# Nanobody design against an Mrr-like N-terminal domain

The target was a bacterial restriction system protein containing an Mrr-like N-terminal domain.

Target sequence: MKTKRALTDWVLEALKALGGTGMPEQVGKYIWEHHQAELESSDSLFYTWQYDIRWAVKKLRDAGKIAPGEQNRTGKPWVLVQPGRTRR

Starting nanobody, numbered sequentially along the chain: DVQLVESGGGSVQAGGSLRLSCAASGRISRSNVLAWFRQAPGKEREFVVAILPSRSKSSYADSVKGRFTISVDNAKDTVYLQMNSLKPEDTAVYYCAAYPLGGTDFLLSFYWGLGTQVTVSS

Predicted complex (target, then binder):
Amino acid sequence: MKTKRALTDWVLEALKALGGTGMPEQVGKYIWEHHQAELESSDSLFYTWQYDIRWAVKKLRDAGKIAPGEQNRTGKPWVLVQPGRTRR
Amino acid sequence: DVQLVESGGGSVQAGGSLRLSCAASGRISRSNVLAWFRQAPGKEREFVVAILPSRSKSSYADSVKGRFTISVDNAKDTVYLQMNSLKPEDTAVYYCAAYPLGGTDFLLSFYWGLGTQVTVSS
Repeated sequence: MKTKRALTDWVLEALKALGGTGMPEQVGKYIWEHHQAELESSDSLFYTWQYDIRWAVKKLRDAGKIAPGEQNRTGKPWVLVQPGRTRR
Repeated sequence: DVQLVESGGGSVQAGGSLRLSCAASGRISRSNVLAWFRQAPGKEREFVVAILPSRSKSSYADSVKGRFTISVDNAKDTVYLQMNSLKPEDTAVYYCAAYPLGGTDFLLSFYWGLGTQVTVSS
């Protein structure tokens, strides 16, 4: 059974697929498109994942994997922390 | 624009019952999740129950299972929470929420009510 802890993995997966930066809407769409079956087979996470994703992003920021920024404000992208050179 | 309006909160002795209502005063998609969350003083907001009317499916937090019942009046766009066998630990502000399952309008279409206080005394 999937718990909200899985959301941290899925947010990272989504941001990597989006090229290292994504709006919350893009991340949410990615998770639904790629992990819908896992969400639908869960119990409460099926209903709460869109709320709990904010917790997941906070965990990733605390771990240094998502760049610091404004608290979960609408209209702000989530950005992977990448060492060294930016991609072309 | 959409507003969610809760009612039915109040004070009750342990073992008592309350019924909360949440009415939408705007356009809410019928494929939205309708949910109740709660937040007790000094605690994080927590999930209570949700229903997806399009699939006739609901999910309850373990702490309320068997005591609380969610129901929906589709004609009135109103969701109810029947709370029985209330305990002091059920004391919290209860929030109604409505939101889509998918991510297109993800955080922008997540609607919250203002909350209604429930106080359960021993």

All structures and binding effects described here were computed, not measured.

## Trial 1

The edits were leucine in place of Gly103 and glutamate in place of Leu107, both in CDR3. The predicted hold on the target was neither tighter nor looser. Leu103 settled against target Gly28, but Glu107 made no lasting contact and binder Leu101 left target Trp32, so gains and losses may have cancelled. The starting design remained the running best.

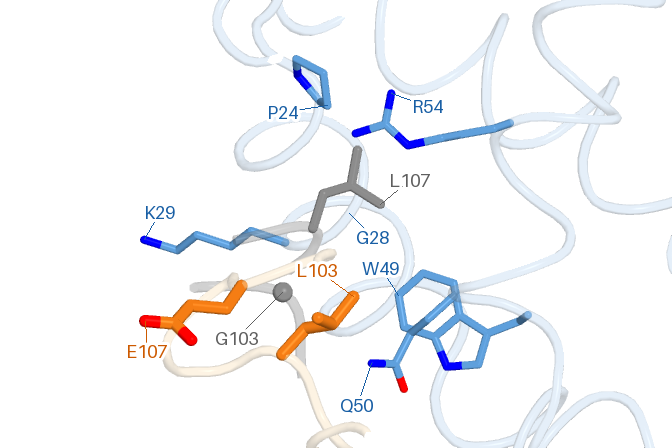
Leucine at 103 and glutamate at 107 with target Pro24, Gly28 and Gln50 (old side chains gray, new ones orange, target residues blue). Here and below, any dashes link polar atoms that lie close in one sampled model; some don't hold up in repeat predictions, and the text doesn't count them.

## Trial 2

Against the running best, phenylalanine in place of both Ile51 (CDR2) and Tyr99 (CDR3), with tyrosine in place of Gly103, was predicted to give a poorer binder. Phe99 still lay against target Tyr47 but lacked the hydroxyl to hydrogen-bond its backbone. That loss may have outweighed Tyr103's new packing on target Lys29 and Trp32. Phe51 made no stable contact. The edits were dropped.

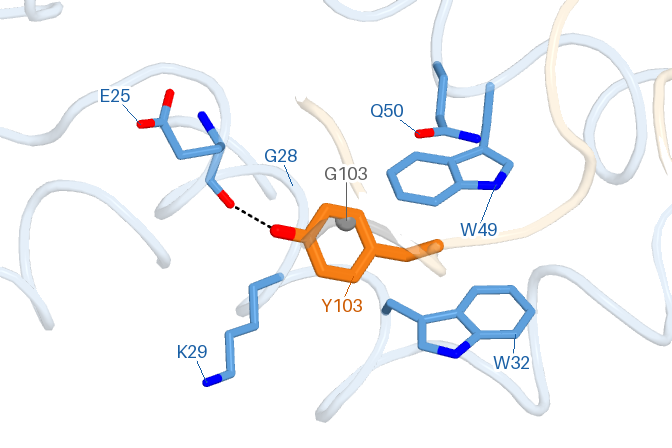
Tyrosine at 103 with target Gly28, Lys29 and Trp32.

## Trial 3

With arginine in place of Tyr99 and threonine in place of Leu108 (CDR3), the modelled hold loosened. The variant could not be placed reliably on the target, leaving its contacts unknown. Leu108 had only grazed target Glu25, so removing Tyr99's ring from target Tyr47 seemed the likelier cause. Neither edit was kept.

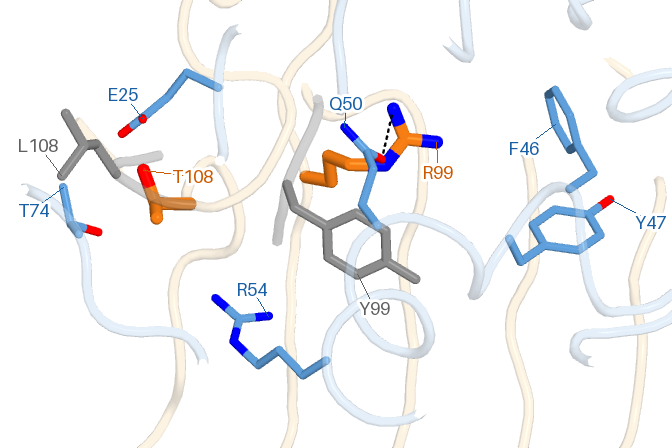
Arginine at 99 and threonine at 108 with target Glu25, Tyr47 and Gln50.

## Trial 4

Leucine in place of Ile51, tyrosine in place of Arg55 (CDR2) and glutamate in place of Tyr99 yielded a far looser predicted binder. Again no dependable binding arrangement emerged. The edits removed both Arg55, which had formed a salt bridge with target Glu40, and the ring that met target Tyr47, plausibly costing two anchors at once. All were discarded.

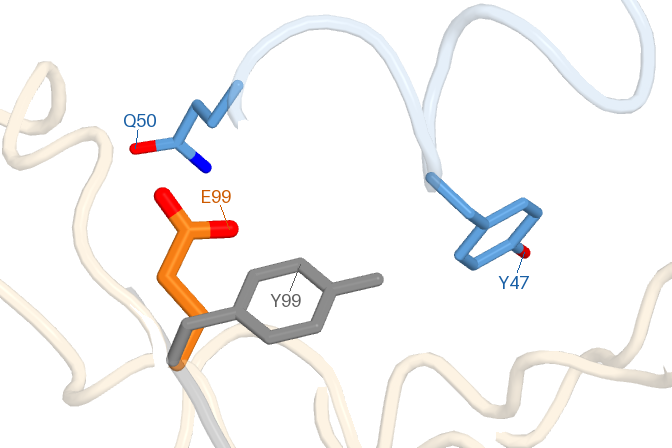
Glutamate at 99 with target Tyr47 and Gln50, the variant overlaid on the earlier design's pose.

## Trial 5

Swapping in arginine in place of Lys57 and threonine in place of Ser58 (both CDR2), plus tyrosine in place of Pro100 (CDR3), gave a stronger predicted binder. Lys57 had offered a backbone hydrogen bond to target Tyr47. Arg57 kept it, formed a salt bridge with target Glu40, hydrogen-bonded the backbone of Glu40 and Ser42, and packed against Phe46 and Tyr47. Its broad guanidinium group can serve several partners, making it the likeliest contributor, though it was not tested alone. Contacts at binder positions 58 and 100 were unchanged, while binder Leu52 gained a backbone bond to target Tyr47. This became the running best.

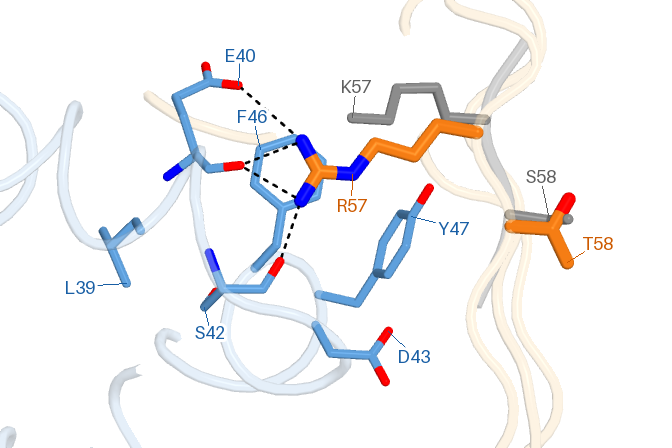
Arginine at 57 and threonine at 58 with target Glu40, Ser42, Phe46 and Tyr47.

## Trial 6

The edits were asparagine in place of Leu108 and methionine in place of Phe110 (CDR3). The predicted hold stayed about the same. Asn108 only brushed target Thr74, and Met110 rested on target Tyr51, which Phe110 had merely skimmed. Both positions appeared peripheral, and neither edit was retained.

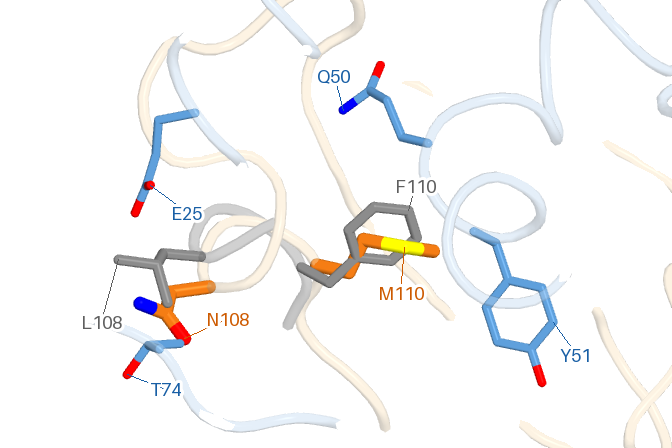
Asparagine at 108 and methionine at 110 with target Gln50, Tyr51 and Thr74.

## Trial 7

Against the running best, leucine in place of Ser59 (CDR2) and tyrosine in place of Leu108 were predicted to give a much poorer binder. Ser59 had hydrogen-bonded target Asp43 and the backbone of Ser44. Leucine filled the spot but could make neither bond, and binder Arg57 lost its salt bridge. Tyr108's new packing on target Glu25 and Thr74 apparently could not compensate. The edits were dropped.

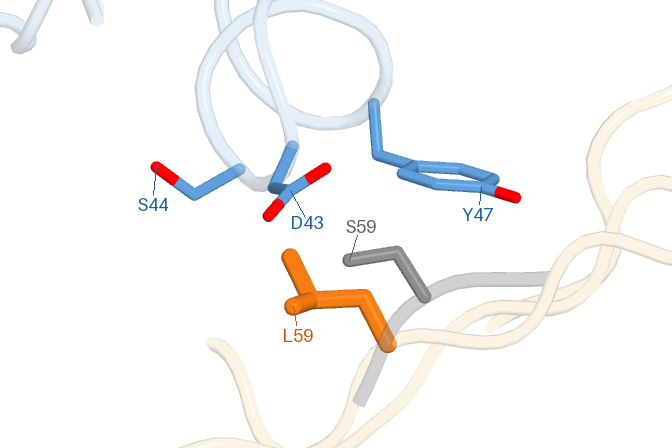
Leucine at 59 with target Asp43, Ser44 and Tyr47.

## Trial 8

With tyrosine in place of Ile51 and glutamate in place of Arg57, the computed hold loosened. Glu57 replaced arginine's network with a hydrogen bond to target Tyr47, and binder Ser59 lost its bond to target Asp43. A carboxylate probably fitted poorly near the target's acidic Glu40. The tyrosine at 51 found no lasting partner. Neither edit was kept.

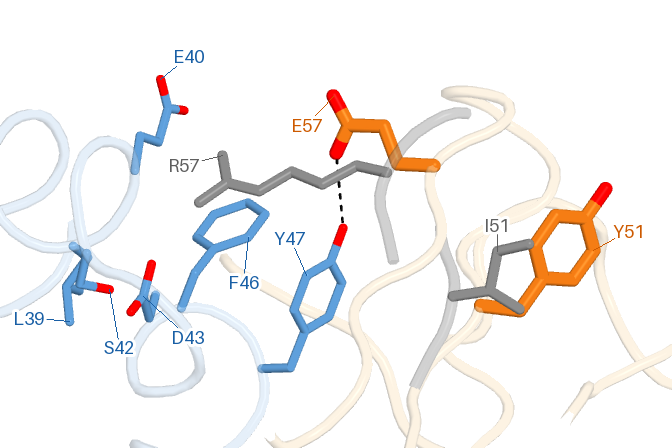
Glutamate at 57 and tyrosine at 51 with target Glu40, Asp43 and Tyr47.

## Trial 9

Phenylalanine in place of Ile51, aspartate in place of Ser59 and glutamine in place of Leu107 yielded a looser predicted binder. Asp59 hydrogen-bonded target Tyr47 but put negative charge beside target Asp43, likely turning an attraction into a repulsion. Binder Arg57 also lost its salt bridge. The other two new side chains made little or no contact, and all three were discarded.

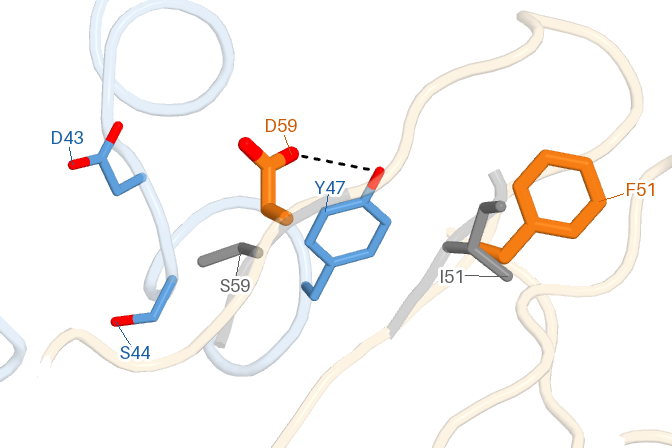
Aspartate at 59 and phenylalanine at 51 with target Asp43, Ser44 and Tyr47.

## Trial 10

Swapping in asparagine in place of both Val33 (CDR1) and Tyr100 left a weaker predicted binder. Asn33 still met target Tyr47, and Asn100 kept the backbone bond to target Gln50, although binder Ser59 lost its bond to target Ser44. These contacts explained little; a polar amide may have been less suitable than a nonpolar group against Tyr47. The running best stood.

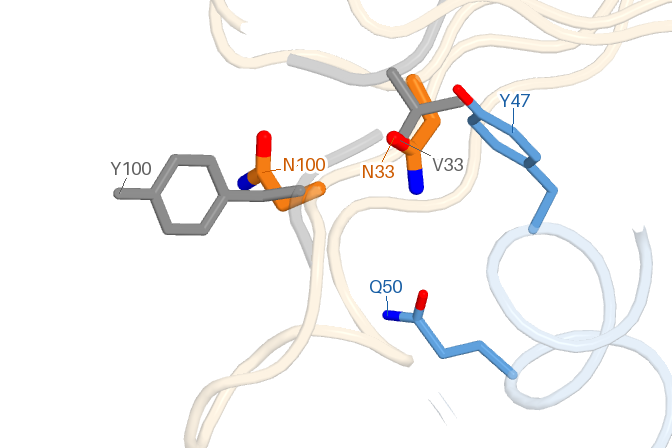
Asparagines at 33 and 100 with target Tyr47 and Gln50.

## Trial 11

The edits were isoleucine in place of Leu101 (CDR3) and serine in place of Leu108. The predicted hold was tighter. Leu101 had packed only on target Phe46, whereas Ile101 also reached Trp32 and Tyr47, suggesting that its branching fitted this aromatic cluster better. Position 108 stayed clear of the target, though an indirect effect could not be excluded. Both edits entered the running best.

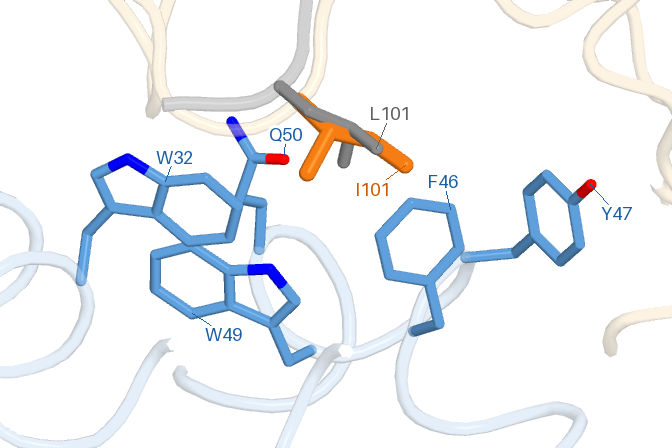
Isoleucine at 101 with target Trp32, Phe46 and Tyr47.

## Trial 12

Against the running best, alanine in place of Val33 and arginine in place of Thr104 (CDR3) were predicted to give a better binder. Ala33 packed on target Tyr47 as valine had, and neither residue at 104 made a sustained contact, so the contacts did not explain the gain. A smaller nonpolar side chain may have accommodated Tyr47 more easily. Both edits were carried forward.

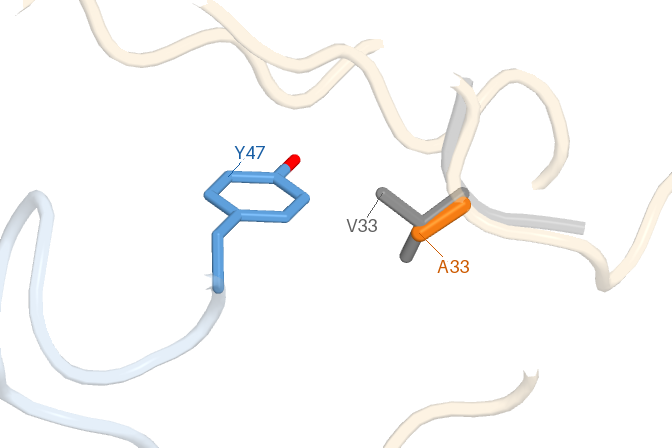
Alanine at 33 with target Tyr47.

## Trial 13

With glutamine in place of Asn32 (CDR1) and aspartate in place of Ser56 (CDR2), the modelled hold was essentially unchanged. Neither position engaged the target before or after, and binder Leu107's release of target Pro24 had no evident cost. The edits were not kept.

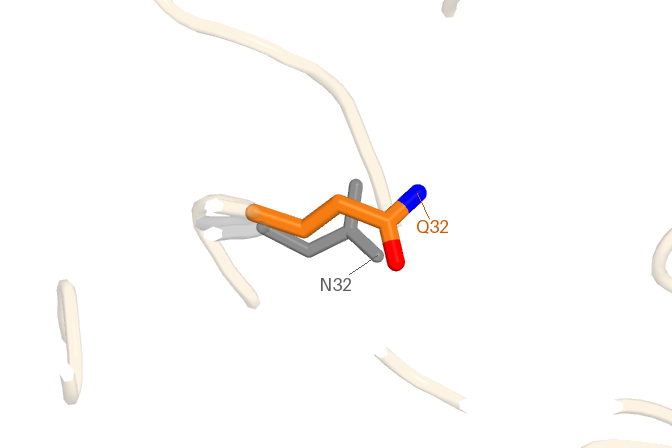
Glutamine at 32, with no target residue near enough to draw.

## Trial 14

Tryptophan in place of Arg57 and histidine in place of Leu107 yielded a far looser predicted binder. Trp57 retained only the packing on target Phe46, and binder Arg55 also lost its salt bridge to target Glu40, suggesting that bulk could not replace arginine's charge and hydrogen bonds. His107 gave up leucine's packing on target Pro24 and Ile53, which may have added to the loss. Both were dropped.

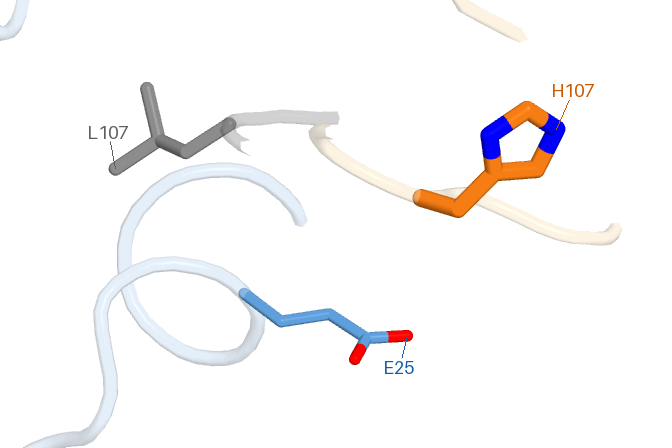
Histidine at 107 with target Glu25, the old binder overlaid on the new pose.

## Trial 15

Swapping in aspartate in place of Ser31 (CDR1) and asparagine in place of Asp105 (CDR3) left a roughly equal predicted binder. Both positions stayed out of regular contact, which probably let them tolerate altered charge. Nearby CDR3 contacts shifted, with binder Phe106 replacing Leu107 on target Pro24 and binder Gly102 losing its bond to target Gln50. The running best stood.

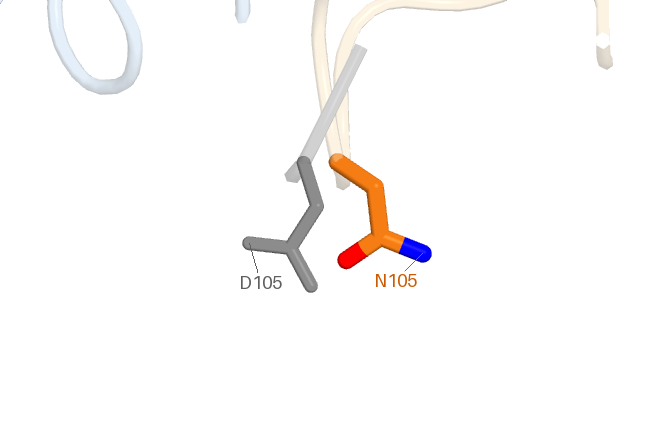
Asparagine at 105, with no target residue near enough to draw.

## Trial 16

The edits were valine in place of both Ile51 and Arg57, and leucine in place of Phe110. The predicted hold was much looser. Short, uncharged Val57 only packed on target Tyr47, and both salt bridges to target Glu40 disappeared, probably the main cost. Leu110 also gave up phenylalanine's packing on target Gln50, while position 51 remained marginal. None was retained.

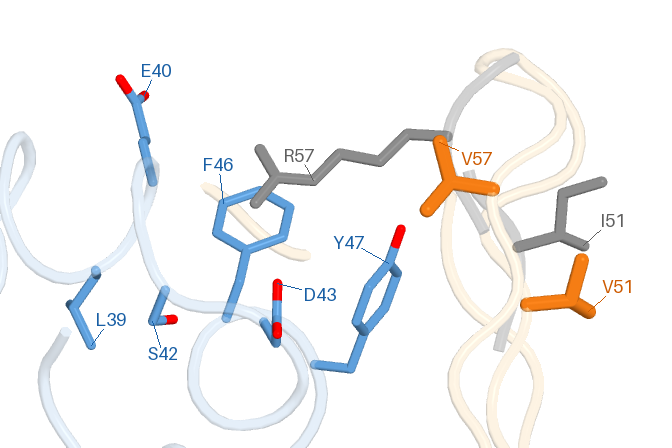
Valines at 57 and 51 with target Glu40, Ser42, Phe46 and Tyr47.

## Trial 17

Against the running best, valine in place of Ile51 and histidine in place of Tyr99 were predicted to give a poorer binder. His99 preserved the hydrogen bond to the backbone of target Tyr47 but lost the packing, the reverse of Phe99 in trial 2. This suggested that the position needed both, although both trials also altered Ile51. Val51, like isoleucine, only skimmed target Tyr47. The edits were dropped.

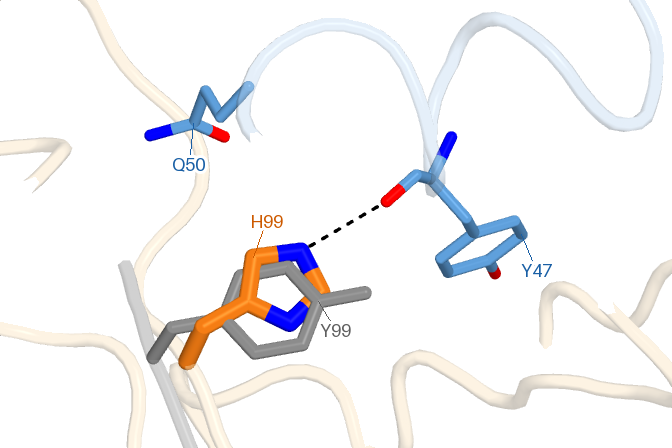
Histidine at 99 with target Tyr47 and Gln50.

## What the predictions favor

The best design came from trial 12 and carried Ala33, Arg57, Thr58, Tyr100, Ile101, Arg104 and Ser108. It was predicted to bind far better than the start, with moderate confidence in the modelled interface.

Final sequence: DVQLVESGGGSVQAGGSLRLSCAASGRISRSNALAWFRQAPGKEREFVVAILPSRSRTSYADSVKGRFTISVDNAKDTVYLQMNSLKPEDTAVYYCAAYYIGGRDFLSSFYWGLGTQVTVSS

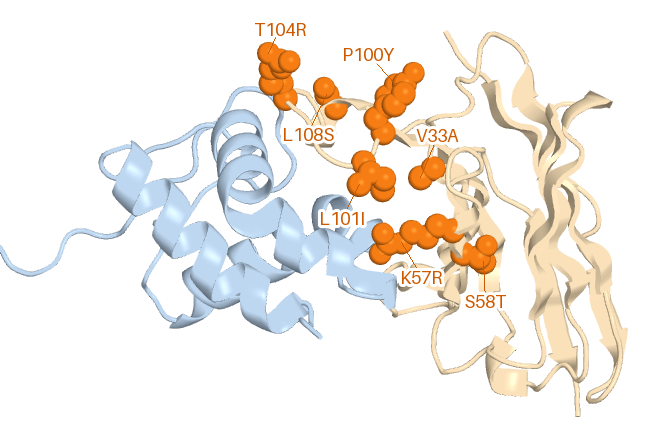
The final complex, with the target pale blue, the binder pale orange and side chains that differ from the start as orange spheres.

The predictions favor a binder that surrounds the target's helical Tyr47. That means tyrosine at binder position 99 for both packing and a hydrogen bond, a small nonpolar residue at 33, Leu52 alongside, and isoleucine at 101 reaching target Trp32 and Phe46. For the target's acidic Glu40 and Asp43, they favor arginines at binder positions 55 and 57 and a small, neutral hydrogen-bonding serine at 59, supported by framework Lys65.

Around this core, the backbone of binder residues 100 and 102 bonded target Gln50, framework Phe37 and Trp112 met target Tyr51, and framework Phe47 covered target Ser44, Tyr47 and Thr48. Binder positions 31, 32, 56, 105 and 108 appeared tolerant.

The predictions disfavor acidic or hydrophobic replacements at 57 and 59, and every substitute tried for Tyr99. Edits to binder Ile51 always accompanied weaker predicted binding, but always coincided with the loss of a key residue. Because every trial combined edits, these preferences remain inferences.